The target is a co-chaperone DjlA N-terminal domain-containing protein from Bacteroidota.

Target sequence: MNTSNQTPYHLFCFVYLGFAQLSNKDFIEKEIDEIQKKIAVWMNLNPSNILEFNKIMDETINWYQSIKENERLESVLEIARSMNAIDSFTLENKKTFLSDIRDIAVADGRFNSDEKHLHDRIAKELGINMMTIDKNTRKKLGY

Starting minibinder sequence: DEEKARLNRYYILFVARQALPALESEPRRVAAQPETARRIREVAEAILRERDNERIVRLGEELVRLLEEWLA

Structure prediction before any mutation:
């Protein structure tokens, strides 16, 4: 994967894909549908950027699949940590990102303990302590 | 592989679903290139009806080429 052309959306999509695949050891249709919706929202998808959306999805899927299965967890956590370097990725954006991951997790109606653990690990990489975040956000993330 | 083809299918379906309202929102662009717009509609609708992953991928490649032409 060529990192010189990466966007924040590639990083978001990578972490979303990794969360979905690592939590279930497979990709579930309802979770993939939710990932696409979340990326479309981040990008403010419209006719002028539909080709960019297609490119980001294709490139990120190729990128994720190029990583050996036993390296994917560390890669997901490392990419999540690297998102802290994005100046425009504010605390409010981090909360939204973590809420997106919860929406992906519950897309098939389940948010099990393994998913909660991985979600918490991703939050820690973003510098978010789930026990000290505000009450409404904590409820929304299933804590 | 099969996992990649299945993942490609999902975002290609999503792009096809977005292309149809894009045509409705761009009437001047449609009027400027009516044959390309007609082909986009036909291909997007074919994608949404198709069940075979390999055919969806091939139709998706054509849809991208048509969108590149239309949005150029």

All structures and binding outcomes here are computed predictions, and none is measured in an experiment.

## Mutant 1: position 7

L to Y at position 7 gives a poorer predicted binder than the starting design, which remains the baseline. In the binder's first helix, L7 sits against a hydrophobic patch formed by target F27, I32 and I61. Tyrosine keeps F27 and I61 but trades I32 for the polar Q65, suggesting that its large ring fits the patch less well.

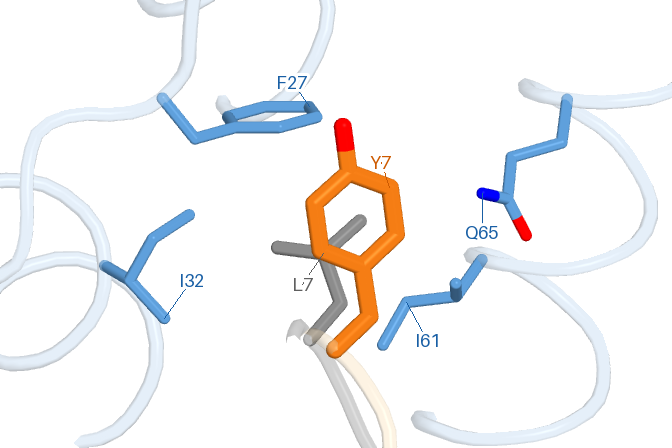
L to Y at position 7, with the old side chain gray, the new one orange, and target F27, I32, I61 and Q65 blue. The close-ups each come from a single predicted structure, whose polar contacts are dashed; a bond that most other predictions lack is treated as absent in the text.

## Mutant 2: position 7

With L to M at position 7, computed binding goes down. Methionine still lies against target F27 and I61 but loses I32. Both side chains are hydrophobic, so leucine's compact, branched shape may be what matters. The baseline keeps L7.

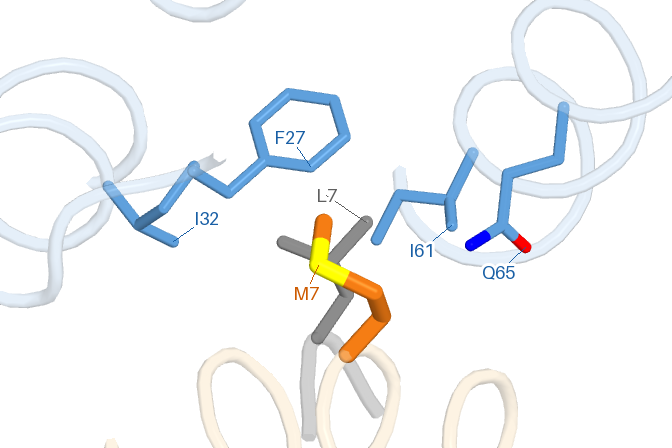
L to M at position 7, beside target F27, I32, I61 and Q65.

## Mutant 3: position 22

A to I at position 22 leaves predicted binding about the same. Binder A22, late in the first helix, rests on P47 in a target loop. Isoleucine also reaches target I50, but the added hydrophobic contact brings no evident benefit, and alanine stays.

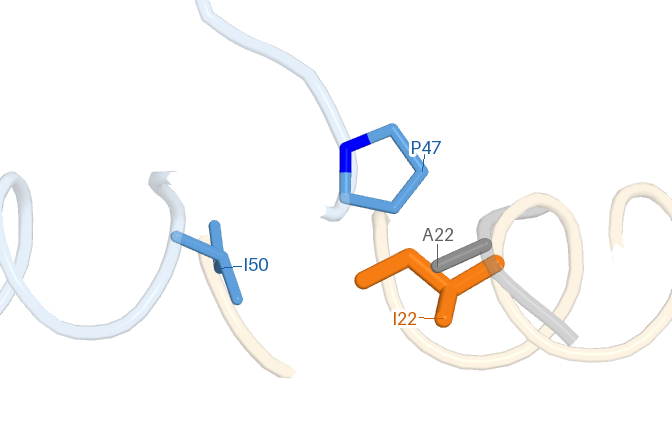
A to I at position 22, with target P47 and I50.

## Mutant 4: position 7

L to F at position 7 is predicted to weaken binding greatly. The mutant cannot be placed reliably on the target, so there are no new contacts to interpret. A rigid ring plausibly fits badly where leucine meets target F27, I32 and I61, though this does not explain why phenylalanine fares worse than tyrosine. Leucine is retained.

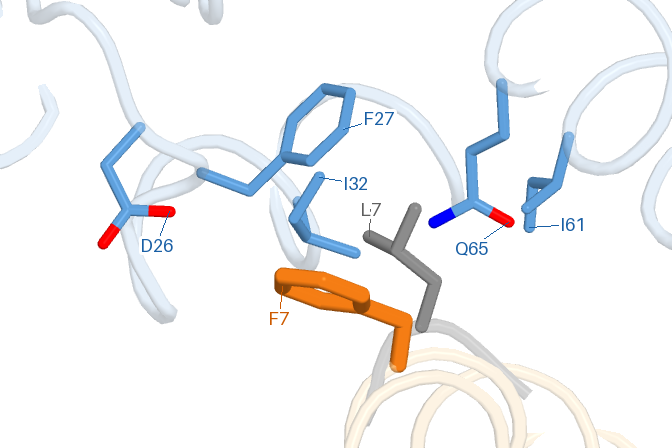
L to F at position 7, with target D26, F27, I32, I61 and Q65.

## Mutant 5: position 67

The predicted effect of L to I at position 67 is negative. From the binder's fourth helix, leucine touches target L51, while isoleucine touches both I50 and L51. Binder E26 also gains contact with target P47. These additions do not account for the decline, and the replacement is dropped.

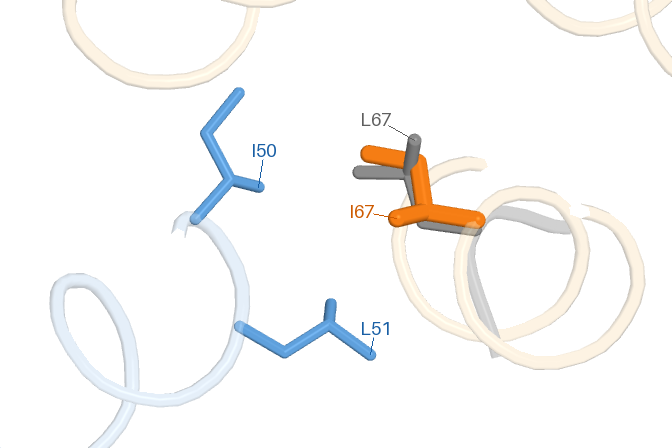
L to I at position 67, next to target I50 and L51.

## Mutant 6: position 19

A to N at position 19 makes a far poorer predicted binder. Binder A19, in the first helix, only grazes target I50, and the mutant yields no trustworthy arrangement of the complex. One possibility is that a larger, polar side chain lacks room or hydrogen-bond partners here. The baseline keeps alanine.

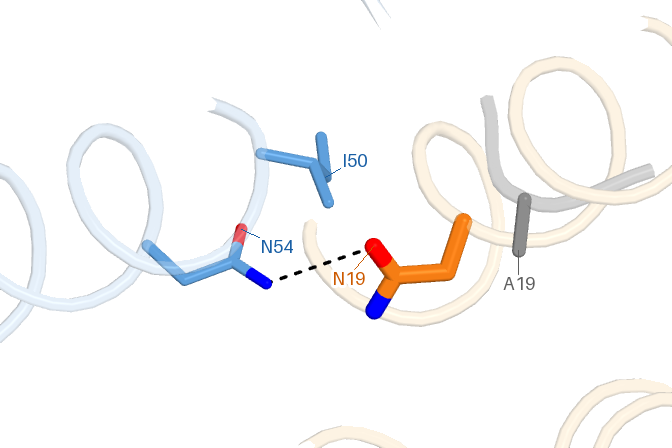
A to N at position 19, with target I50 and N54.

## Mutant 7: position 8

N to Q at position 8 is predicted to strengthen binding, and this mutant becomes the baseline. Asparagine, in the first helix, has only glancing contact with target D58 and I61, and the longer glutamine just brushes D58. Binder loop residue E26 gains contact with target P47, but that also happens in mutants 1 and 5, so the contacts offer no clear explanation.

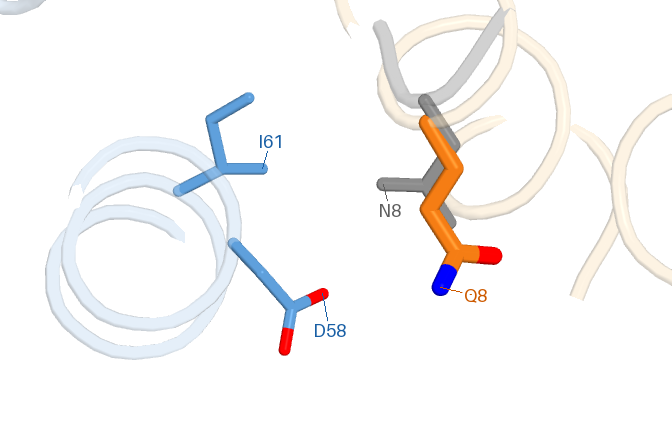
N to Q at position 8, near target D58 and I61.

## Mutant 8: position 3

E to R at position 3 is expected to hurt binding and is not carried forward. Binder E3, near the start of the first helix, lies close to the similarly charged target D26. Arginine removes that pairing but only skims target Q65 and E69, while binder R6 loses its hydrogen bond to the backbone of target F27. Disturbance of this end of the helix may outweigh any relief of repulsion.

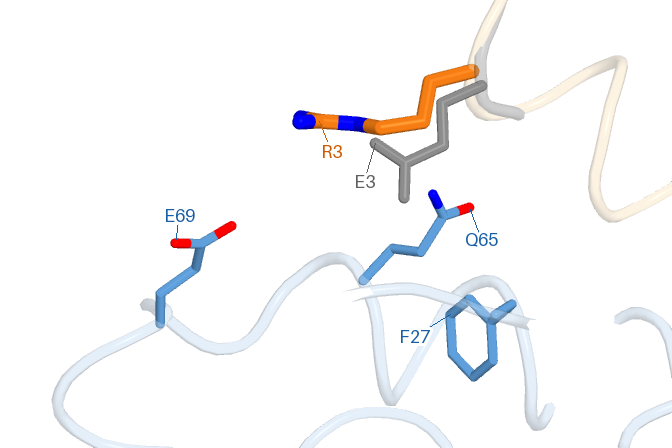
E to R at position 3, with target F27, Q65 and E69.

## Mutant 9: position 10

With Y to Q at position 10, computed binding goes up. Glutamine lies against target E29 and I32, as tyrosine does. The differences appear elsewhere along the first helix: binder E3 gains target F27, binder L7 exchanges target Q65 for I32, and binder F14 gains target K37. The slimmer side chain may let the helix settle more comfortably. The new baseline carries Q8 and Q10.

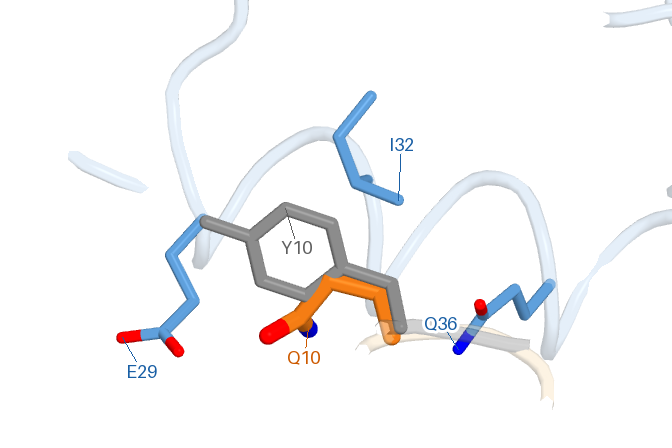
Y to Q at position 10, beside target E29, I32 and Q36.

## Mutant 10: position 11

Y to R at position 11 gives a far better predicted binder. Tyrosine, midway along the first helix, contacts target N54, M57, D58 and I61 and hydrogen-bonds to D58. Arginine keeps the packing against M57, D58 and I61, hydrogen-bonds to N54 and forms a salt bridge with D58.

The backbone hydrogen bond with target Q36 shifts from binder position 11 to 10, and binder E3 meets target Q65 and no longer sits close to target D26. The charge pairing is chemically reasonable, but the gain may equally come from exchanging a bulky ring for a side chain that lets the helix seat better. R11 joins Q8 and Q10 in the baseline.

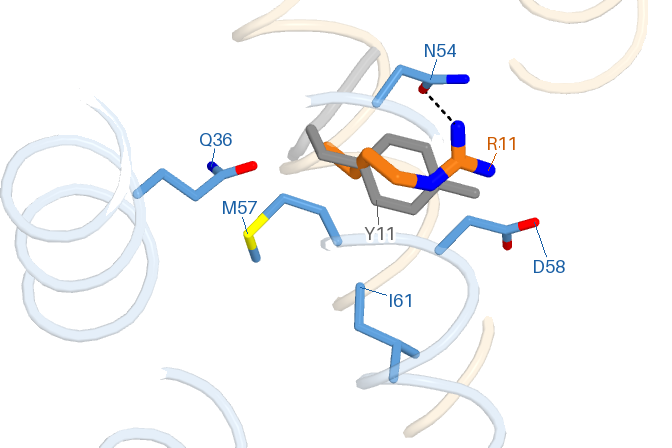
Y to R at position 11, among target Q36, N54, M57, D58 and I61.

## Mutant 11: position 14

F to T at position 14 has a negative predicted effect. The phenylalanine ring extends from the first helix across target Q36, K37, A40 and F53. Threonine adds a hydrogen bond to Q36 and keeps F53 but no longer reaches K37 or A40. Among other shifts, binder E3 loses its salt bridge with target R72. The new hydrogen bond probably cannot make up for the ring's broad packing, and the baseline keeps F14.

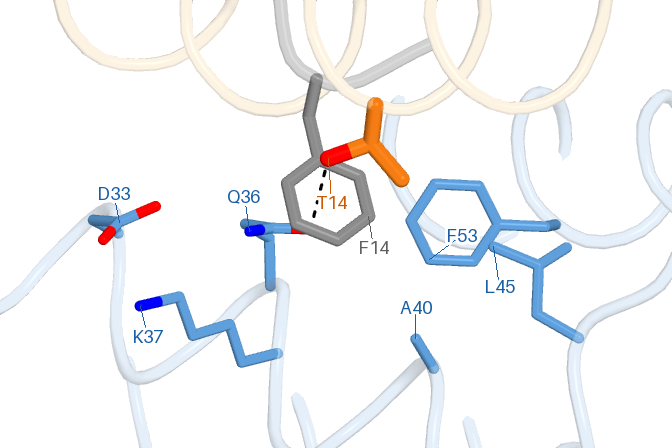
F to T at position 14, with target Q36, K37, A40 and F53 among the residues shown.

## Mutant 12: position 15

After V to T at position 15, computed binding is essentially unchanged. Valine, in the first helix, contacts target I50, F53 and N54. The similarly sized threonine keeps only N54 but hydrogen-bonds to it, perhaps an even trade. Binder R6 also loses its hydrogen bond to the target F27 backbone, so that loss alone is unlikely to explain mutant 8. Valine stays.

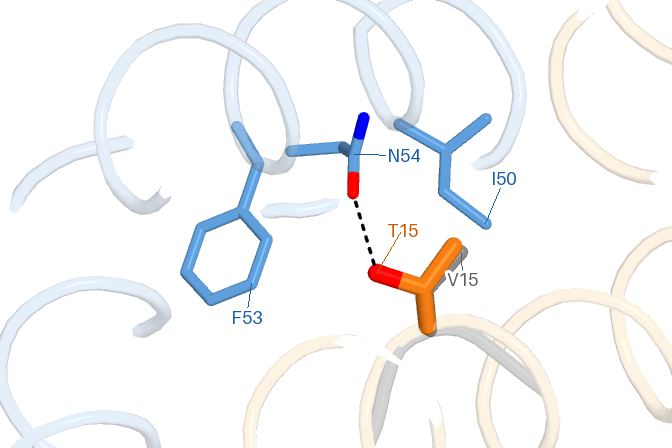
V to T at position 15, beside target I50, F53 and N54.

## Mutant 13: position 71

L to M at position 71 is expected neither to help nor to hurt. Near the end of the binder's fourth helix, both side chains lean on target L51, and methionine also reaches target S48. Either seems to supply enough hydrophobic surface, and the baseline is unchanged.

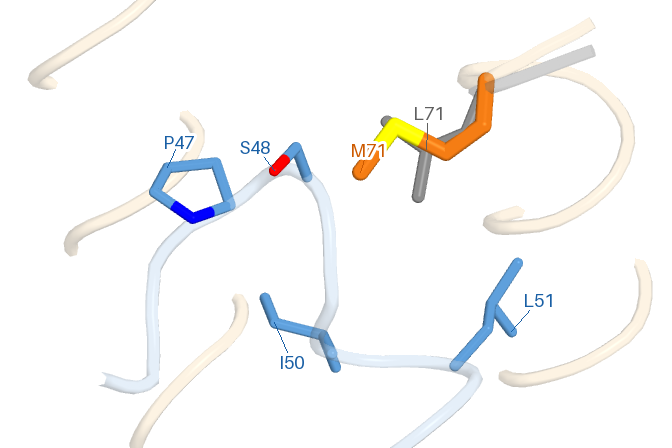
L to M at position 71, with target P47, S48, I50 and L51.

## Mutant 14: position 3

The predicted effect of E to L at position 3 is neutral. In the baseline, glutamate contacts target F27, hydrogen-bonds to Q65 and forms a salt bridge with R72. Leucine gives up these polar bonds and lies against target Q21, F27 and Q65, while binder R6 loses its salt bridge with target D26. Added packing, including binder Q8 against target I61, may offset the losses. Glutamate is retained.

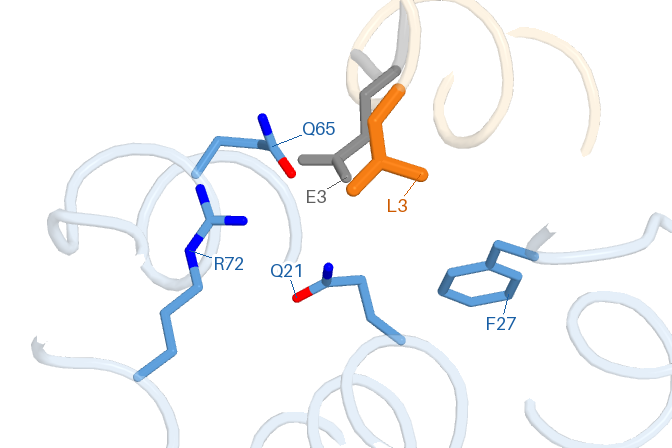
E to L at position 3, near target Q21, F27, Q65 and R72.

## Mutant 15: position 11

R to L at position 11 gives a comparable predicted binder, so arginine stays. Leucine preserves the packing against target M57, D58 and I61 without the salt bridge to D58 or the hydrogen bond to N54. The backbone hydrogen bond with target Q36 returns to binder position 11. This suggests that the large gain in mutant 10 owes more to removing tyrosine than to adding a positive charge.

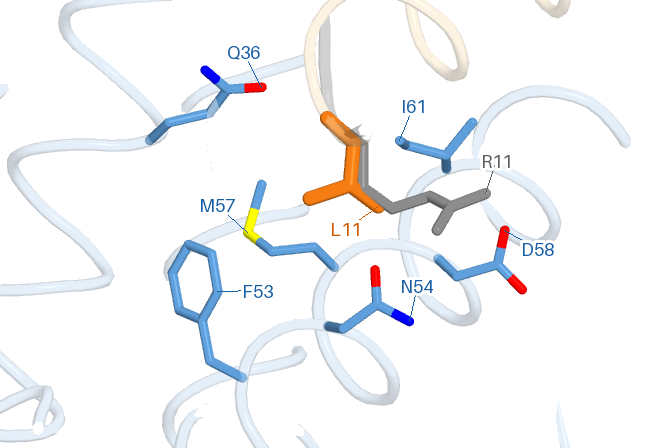
R to L at position 11, among target Q36, F53, N54, M57, D58 and I61.

## Mutant 16: position 10

With Q to L at position 10, computed binding holds roughly steady. Leucine loses glutamine's hydrogen bond to target E29 but keeps the packing against E29 and I32 and the backbone hydrogen bond with target Q36. Size therefore appears to matter more than polarity here. The baseline keeps Q10.

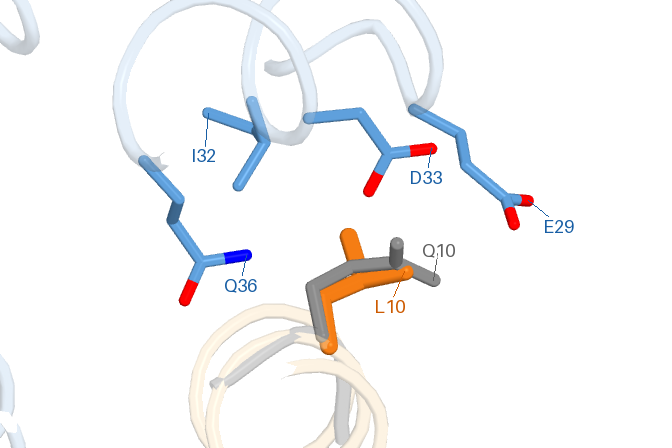
Q to L at position 10, with target E29, I32, D33 and Q36.

## Final design

The best design overall is mutant 10, a far better predicted binder than the start, with a confidently modelled interface. It carries N to Q at position 8, Y to Q at position 10 and Y to R at position 11.

Final sequence: DEEKARLQRQRILFVARQALPALESEPRRVAAQPETARRIREVAEAILRERDNERIVRLGEELVRLLEEWLA

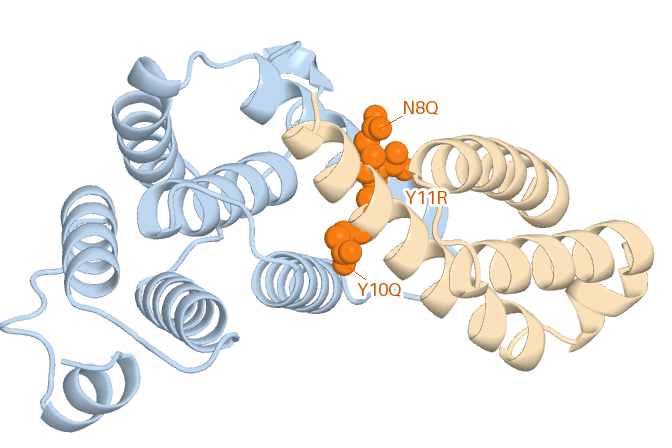
The final complex, with the target pale blue, the binder pale orange and the side chains that differ from the start as orange spheres.

## What the predictions favor

The binder's first helix carries most of the modelled interface. The predictions favor leucine at position 7, against target F27, I32 and I61, and a broad hydrophobic side chain such as phenylalanine at position 14, across target Q36, K37, A40 and F53. Positions 10 and 11 do better without tyrosine: glutamine or leucine suits 10, facing target E29 and I32, and arginine or leucine suits 11, facing target M57, D58 and I61. Glutamine is preferred to asparagine at position 8, for unclear reasons.

The fourth helix covers target L51, with leucine favored at binder position 67 and either leucine or methionine at 71. The binder also tolerates glutamate or leucine at 3, valine or threonine at 15, and alanine or isoleucine at 22.

The predictions argue most strongly against phenylalanine at binder position 7 and asparagine in place of the small alanine at 19. They also disfavor tyrosine or methionine at 7, arginine at 3, threonine at 14 and isoleucine at 67. Overall, they appear to reward side chains of fitting size and shape more than any added hydrogen bond or salt bridge.